# Designing a nanobody against an HxlR family regulator

The target is an HxlR family transcriptional regulator from Bacilli.

Target sequence: MARHLYDQIDVSTDTIEKICPLTLAQDVIAGRWKIIILSHLHEHGVIRFNELLRMVPGVSKGILTRQLRELEEDGLVHREVYKVVPPKVEYSLTGQGKQFQPVLEAMHVWGKMILQDKQTLV

Starting nanobody (VHH): QVQLVESGGGLVQAGDSLRLSCAASGRTSSIIVMGWFRQAPGKERERVASITWKEGSADYADSVKGRFTISRDNAKRTLYLQMNTLKPEDTAVYYCAALMVNNKTYWGQGTQVTVSS

The predicted pose of the binder on its target:
């Protein structure tokens, strides 16, 4: 006899308010390559696995696979498998993944400020 | 992608204590809230207690406040429910549940708790 699994948990507003938003955000993007993966998907839209591998120097196939799976499970990345020969797998941002864009922009600005400080040491 | 397994249920007398455990496996880093729910025959499933996974902040249904304590051990990936001063009306199947970052909920298979007079 199959059991019905409920998809919703009834969580009080007080419980939700006790969750630290910064800790949650940090845990979602925890992974050395996740921000860079999201940046490439934001810029290029739809990317195949091997294209991502070339775009992220220093990442191994295993680490890229794992971090893409985590991004998919967390609802930030969509994985599309096409039934063609040979099989094709593409990655793109979900609606929730696109919400990360202002964070990427802020990080880019901050990185440029760091680079400008290095240039002024000449 | 978590798997939850409850244990610790059984038959006890009114006034007794039981401790339920829920072992979580898989990608537990994505859990944001865990909880205990119960369903008596012919009744709707109801929340018993919930806890924020990382912060450890607990919340309880009024019917169990002062008698039940929810806790977790993140290192062991285990959720607990200490049930004290049990009453016949606490008789139900108790379920462990995990709410994930993507708002998906995973459920265990349940463990029976029976409290006799």
């Amino acid at each position: 006899m199959a059991r019905h699994l409920y998809d919703q948990i009834d969580v009080s507003t007080d419980t939700i308010e006790k969750i630290c938003p910064l800790t949650l955000a940090q845990d979602v993007i925890a992974g050395r390559w996740k921000i860079i993966i999201l940046s490439h998907l934001h810029e290029h839209g739809v990317i195949r696995f091997n294209e991502l591998l070339r775009m992220v120097p220093g990442v191994s196939k295993g680490i890229l696979t794992r971090q893409l799976r985590e991004l998919e499970e967390d609802g930030l990345v969509h994985r599309e498998v096409y039934k063609v020969v040979p099989p094709k797998v593409e990655y793109s941002l979900t609606g929730q993944g696109k919400q990360f864009q202002p964070v990427l922009e802020a990080m880019h600005v901050w990185g440029k400020m760091i680079l400008q400080d290095k240039q002024t040491l000449v | 992608q978590v798997q939850l397994v409850e244990s610790g249920g059984g038959l006890v007398q009114a006034g007794d204590s039981l401790r339920l455990s829920c072992a979580a496996s898989g990608r537990t880093s994505s859990i944001i809230v865990m909880g205990w729910f119960r369903q008596a025959p012919g009744k709707e499933r109801e929340r018993v207690a919930s806890i924020t996974w990382k912060e450890g902040s607990a919340d309880y249904a009024d019917s169990v406040k002062g008698r039940f304590t929810i806790s977790r051990d993140n290192a062991k990936r285990t959720l607990y429910l200490q049930m004290n001063t049990l009453k016949p009306e606490d008789t139900a199947v108790y379920y462990c549940a995990a709410l994930m970052v993507n708002n998906k909920t995973y459920w265990g298979q349940g463990t029976q708790v029976t409290v006799s007079s």

The site is mostly helical. It includes hydrophobic target residues (I9, I19, L24, V28), the polar T15, and the acids D27, E70, E73 and D74. Numbering runs sequentially along each chain, without an antibody scheme.

None of these binders has been made or tested; all structures and binding effects are predictions. Each variant is built on the best design so far, called the working design.

## 1. E55→N

The predicted affinity of the E55→N variant comes out behind that of the starting design. In CDR2, binder E55 rests against target I19 and hydrogen-bonds to the backbone of target C20. Asparagine is shorter and uncharged, so it may not sustain that bond, though the variant has no reliable pose to inspect. E55 stays.

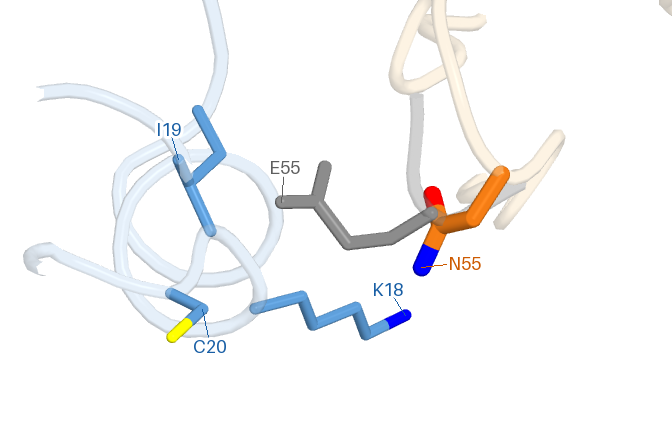
E55→N beside target K18, I19 and C20, with the old side chain gray, the new one orange and target residues blue. The close-ups each come from a single predicted structure, whose polar contacts are dashed; the text counts only contacts that most of the models share.

## 2. S30→T

The CDR1 change S30→T strengthens predicted binding. Threonine keeps serine's hydrogen bond to target D74 and adds contact with target D27 and V28. Its extra methyl group probably fills space while the hydroxyl goes on doing its job. Elsewhere, binder Q1 gains a backbone hydrogen bond to target E73, and binder W107 leaves target Y6. This becomes the working design.

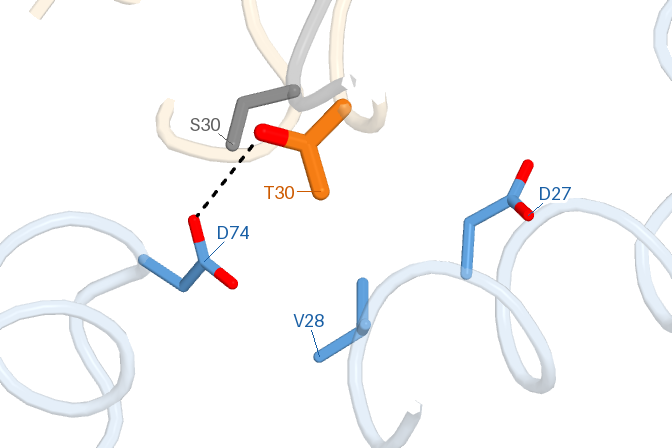
S30→T with target D27, V28 and D74.

## 3. I32→L

Built into the working design, I32→L roughly preserves predicted binding. In CDR1, leucine keeps isoleucine's contact with target I19 and also reaches target L24. However, the hydrogen bonds from binder Q1 to target E73 and binder T30 to target D74 disappear, which may cancel the gain. The change is not kept.

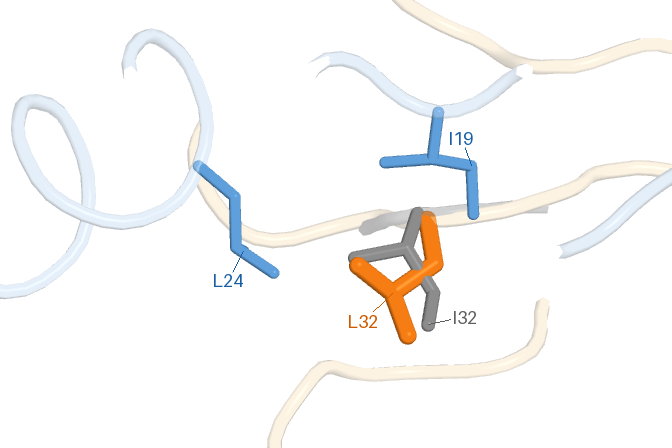
I32→L with target I19 and L24.

## 4. N102→S with S50→N

The variant carrying N102→S and S50→N comes out ahead in computed affinity. In CDR2, serine 50 only grazes target T15, whereas the longer asparagine hydrogen-bonds to it. In CDR3, serine 102 stays against target D74 but gives up asparagine's bond to the backbone of target E73. The new bond is a plausible source of the gain, but neither change is tried alone. Both are carried forward.

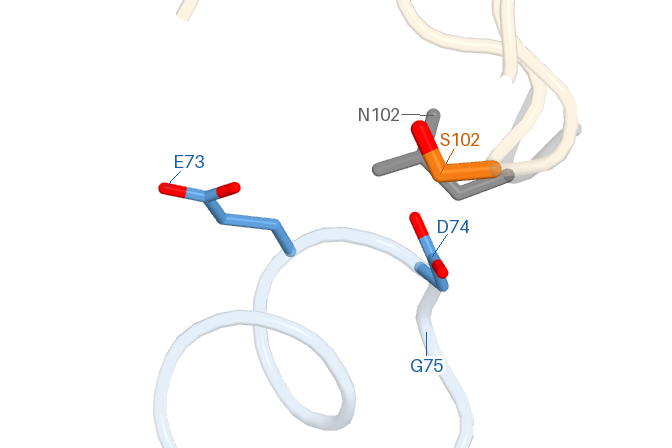
N102→S with target E73, D74 and G75.

## 5. N50→S with K54→R

Two CDR2 changes, N50→S and K54→R, weaken predicted binding. Serine loses the hydrogen bond to target T15. Arginine does what lysine did, touching target T23 and forming a salt bridge with target D27. The contacts therefore point toward position 50, although a cost from the bulkier arginine cannot be excluded. Neither is kept.

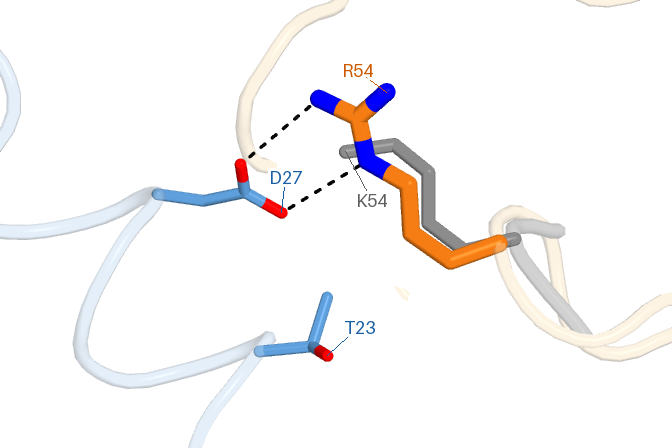
K54→R with target T23 and D27.

## 6. T30→S with K54→R

Introduced together, T30→S and K54→R loosen modelled binding. Serine retains the hydrogen bond to target D74 but loses threonine's packing against target D27, V28 and D74. Arginine keeps the salt bridge to target D27 while leaving target T23, and binder V101 parts from target L24. The result fits the value of the methyl group suggested by variant 2, and the working design stands.

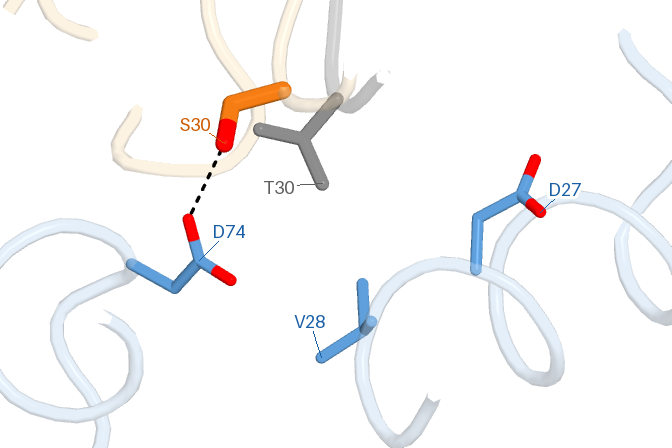
T30→S with target D27, V28 and D74.

## 7. S29→L, N50→S and T105→V

With S29→L, N50→S and T105→V, predicted affinity falls behind the working design. In CDR1, position 29 trades a faint contact with target D27 for leucine lying against target E73. In CDR3, threonine 105 skims target Y6 through I9, while valine settles on I9. The bond from position 50 to target T15 is lost again, and binder D59 gains one to target S12. Either the missing bond or the leucine could be responsible, and all three changes are dropped.

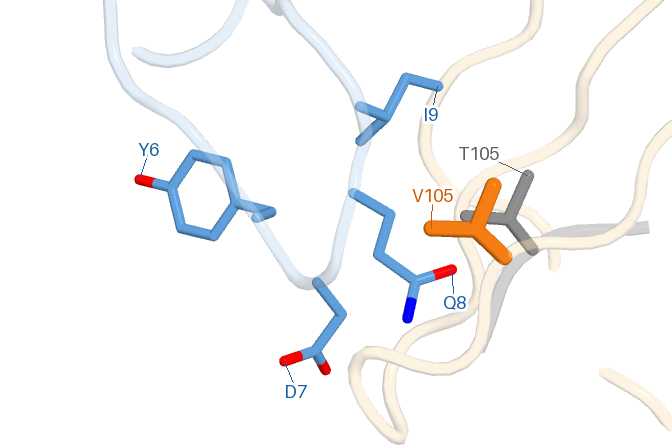
T105→V with target Y6, D7, Q8 and I9.

## 8. T30→S, E55→D and T105→V

Spread across all three CDRs, T30→S, E55→D and T105→V greatly weaken predicted binding. Serine 30 now hardly reaches target D74. Aspartate 55 keeps glutamate's charge but loses target I19 and the backbone bond to target C20, only brushing target K18, which suggests that length matters here. Valine 105 again meets target I9, and binder R47 gains target D10, but binder K54 and V101 shed contacts. The blame cannot be divided, and nothing is kept.

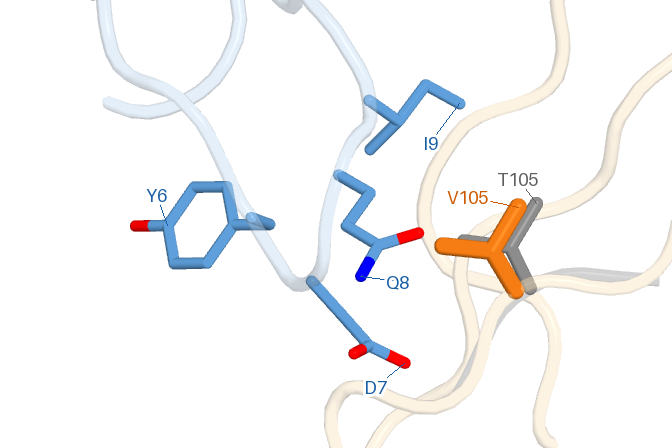
T105→V beside the target stretch from Y6 to I9.

## 9. S29→L

On its own, S29→L loosens computed binding sharply. Leucine again lies against target E73 instead of near target D27, and the binder's pose shifts. Binder I32 gains target L24, but binder R27 loses its packing and salt bridge with target E70. That loss may outweigh any relief from R27 moving away from the like-charged target K34. The working design is unchanged.

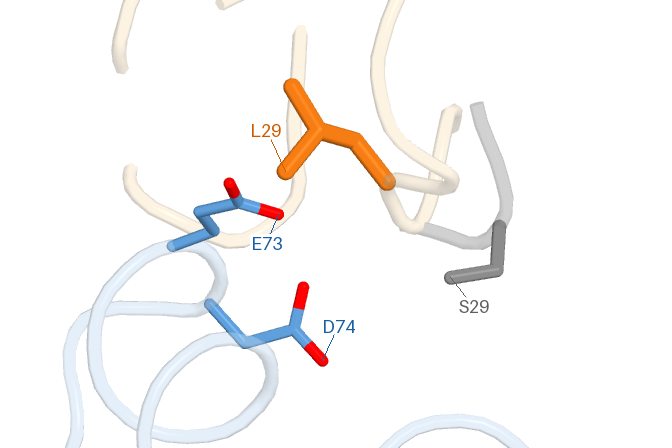
S29→L with target E73 and D74, the old binder laid onto the new pose.

## 10. I32→L

Set against a working design that now includes N50 and S102, the I32→L variant comes out about even in predicted affinity. Leucine again adds target L24 to the contact with target I19, and binder L99 picks up target V11. These additions bring no clear benefit, for reasons the contacts do not reveal. The change is set aside.

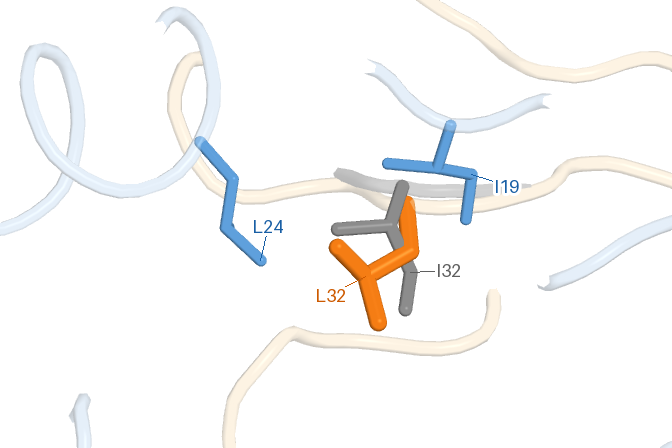
I32→L beside target I19 and L24.

## 11. S29→L, I32→L and T105→V

Combined in CDR1 and CDR3, S29→L, I32→L and T105→V strengthen predicted binding. Leucine 29 now lies against target D27, which serine only grazed. Leucine 32 spans target I19 and L24, and valine 105 replaces threonine's glancing contacts with a nonpolar fit on target I9. Binder R47 and N103 gain target D10 and L5 respectively, while binder R27 loses its salt bridge to target E73 but keeps those to E70 and D74.

Alone, S29→L was very harmful and I32→L neutral, and T105→V is never isolated. The companions may let leucine 29 sit differently, so the credit belongs to the combination. All three enter the working design.

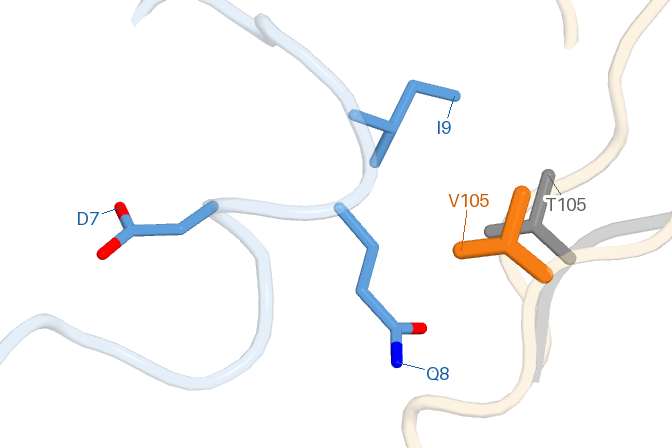
T105→V with target D7, Q8 and I9.

## 12. R27→Y

Placed in the new working design, R27→Y loosens predicted binding severely. This CDR1 arginine forms salt bridges with target E70 and D74, despite sitting near target K34. Tyrosine has no positive charge to offer these acids, which is the likely cause, although the variant cannot be placed with confidence. R27 stays.

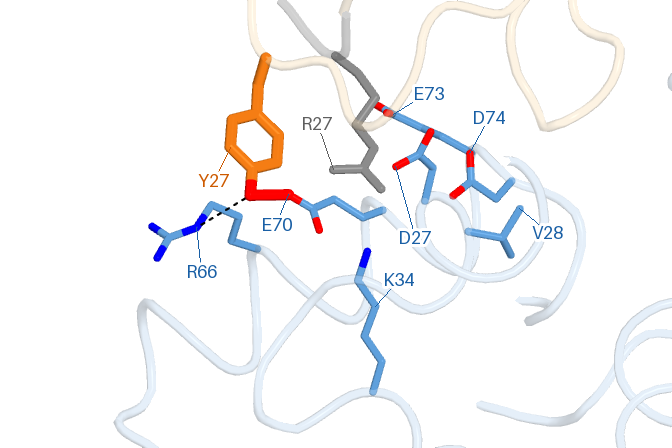
R27→Y amid target residues including K34, E70, E73 and D74.

## 13. T52→R

The computed affinity of the T52→R variant comes out far behind. In CDR2, the compact threonine nestles against target T15 and I19. A long, charged arginine probably cannot fit there, though no dependable pose emerges to confirm a clash. T52 stays.

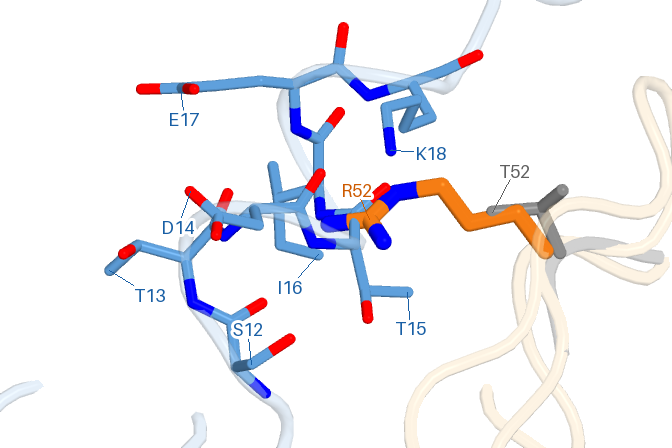
T52→R with target S12 through K18, the variant laid onto the earlier design's pose.

## 14. R27→K, N50→Q and D59→Q

In CDR1 and CDR2, R27→K, N50→Q and D59→Q together greatly weaken modelled binding, leaving the pose uncertain. Lysine keeps the charge but lacks arginine's broad head for bridging target E70 and D74. Glutamine 50 may be too long for the bond to target T15, while binder D59 had only light contact with target S12 and T15. No single culprit is established, and none of the changes is kept.

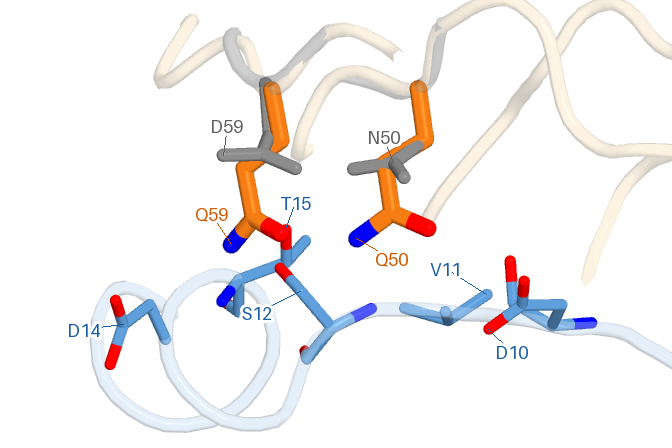
N50→Q and D59→Q near target S12, D14 and T15, the variant laid onto the earlier design's pose.

## 15. K54→L with E55→L

Engineered into CDR2, K54→L and E55→L sharply loosen predicted binding, and no trustworthy pose results. Leucine side chains can replace neither lysine's salt bridge to target D27 nor glutamate's bond to the backbone of target C20. Although the original residues also lean on target T23 and I19, nonpolar bulk appears insufficient. Both changes are discarded.

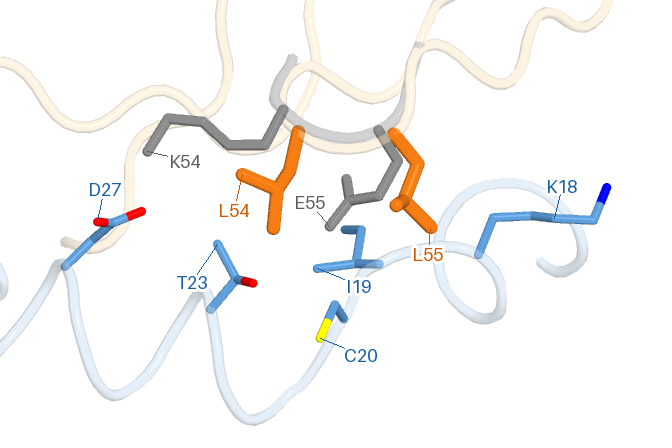
K54→L and E55→L near target I19, C20, T23 and D27, the variant laid onto the earlier design's pose.

## 16. T30→S with N50→S

The variant with T30→S and N50→S trails the working design in predicted affinity. Serine 30 keeps its bond to target D74 but loses the surrounding packing, and serine 50 loses the bond to target T15. Binder L32, K54 and V101 also lose contacts, suggesting that these small side-chain differences help seat the wider interface. T30 and N50 stay.

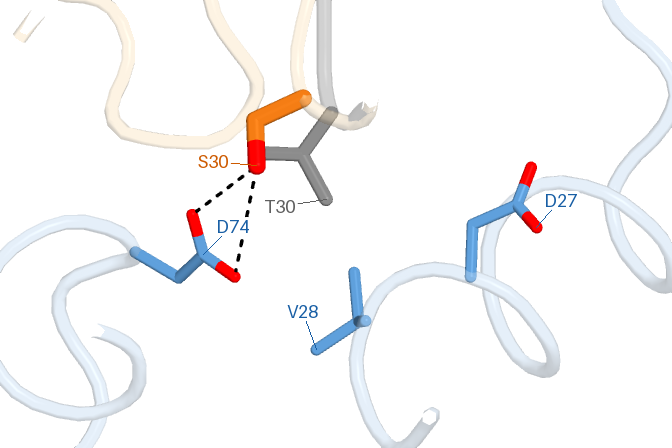
T30→S beside target D27, V28 and D74.

## The final design and what the target wants

Variant 11 is the best design overall, with far better predicted binding than the start. It carries S29→L, S30→T, I32→L, S50→N, N102→S and T105→V.

Final sequence: QVQLVESGGGLVQAGDSLRLSCAASGRTLTILVMGWFRQAPGKERERVANITWKEGSADYADSVKGRFTISRDNAKRTLYLQMNTLKPEDTAVYYCAALMVSNKVYWGQGTQVTVSS

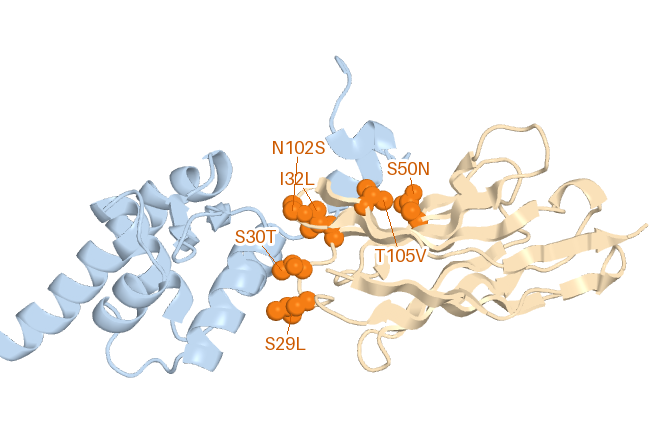
The final complex, with the target pale blue, the binder pale orange and side chains that differ from the start as orange spheres.

The predictions favor positive charge facing the target's acids: arginine at binder position 27 for target E70 and D74, and lysine at 54 for target D27. They also favor polar side chains of suitable shape and reach, with threonine at 30 for target V28 and D74, asparagine at 50 for target T15, and glutamate at 55 for the backbone of target C20. Binder position 52 appears to need a compact residue such as threonine.

Around these, the predictions favor binder L29, L32 and V105 as a set, covering target D27, I19, L24 and I9. They disfavor tyrosine at 27, arginine at 52, shortening residue 55, making 54 and 55 both nonpolar, returning 30 and 50 to serine, and introducing leucine at 29 by itself.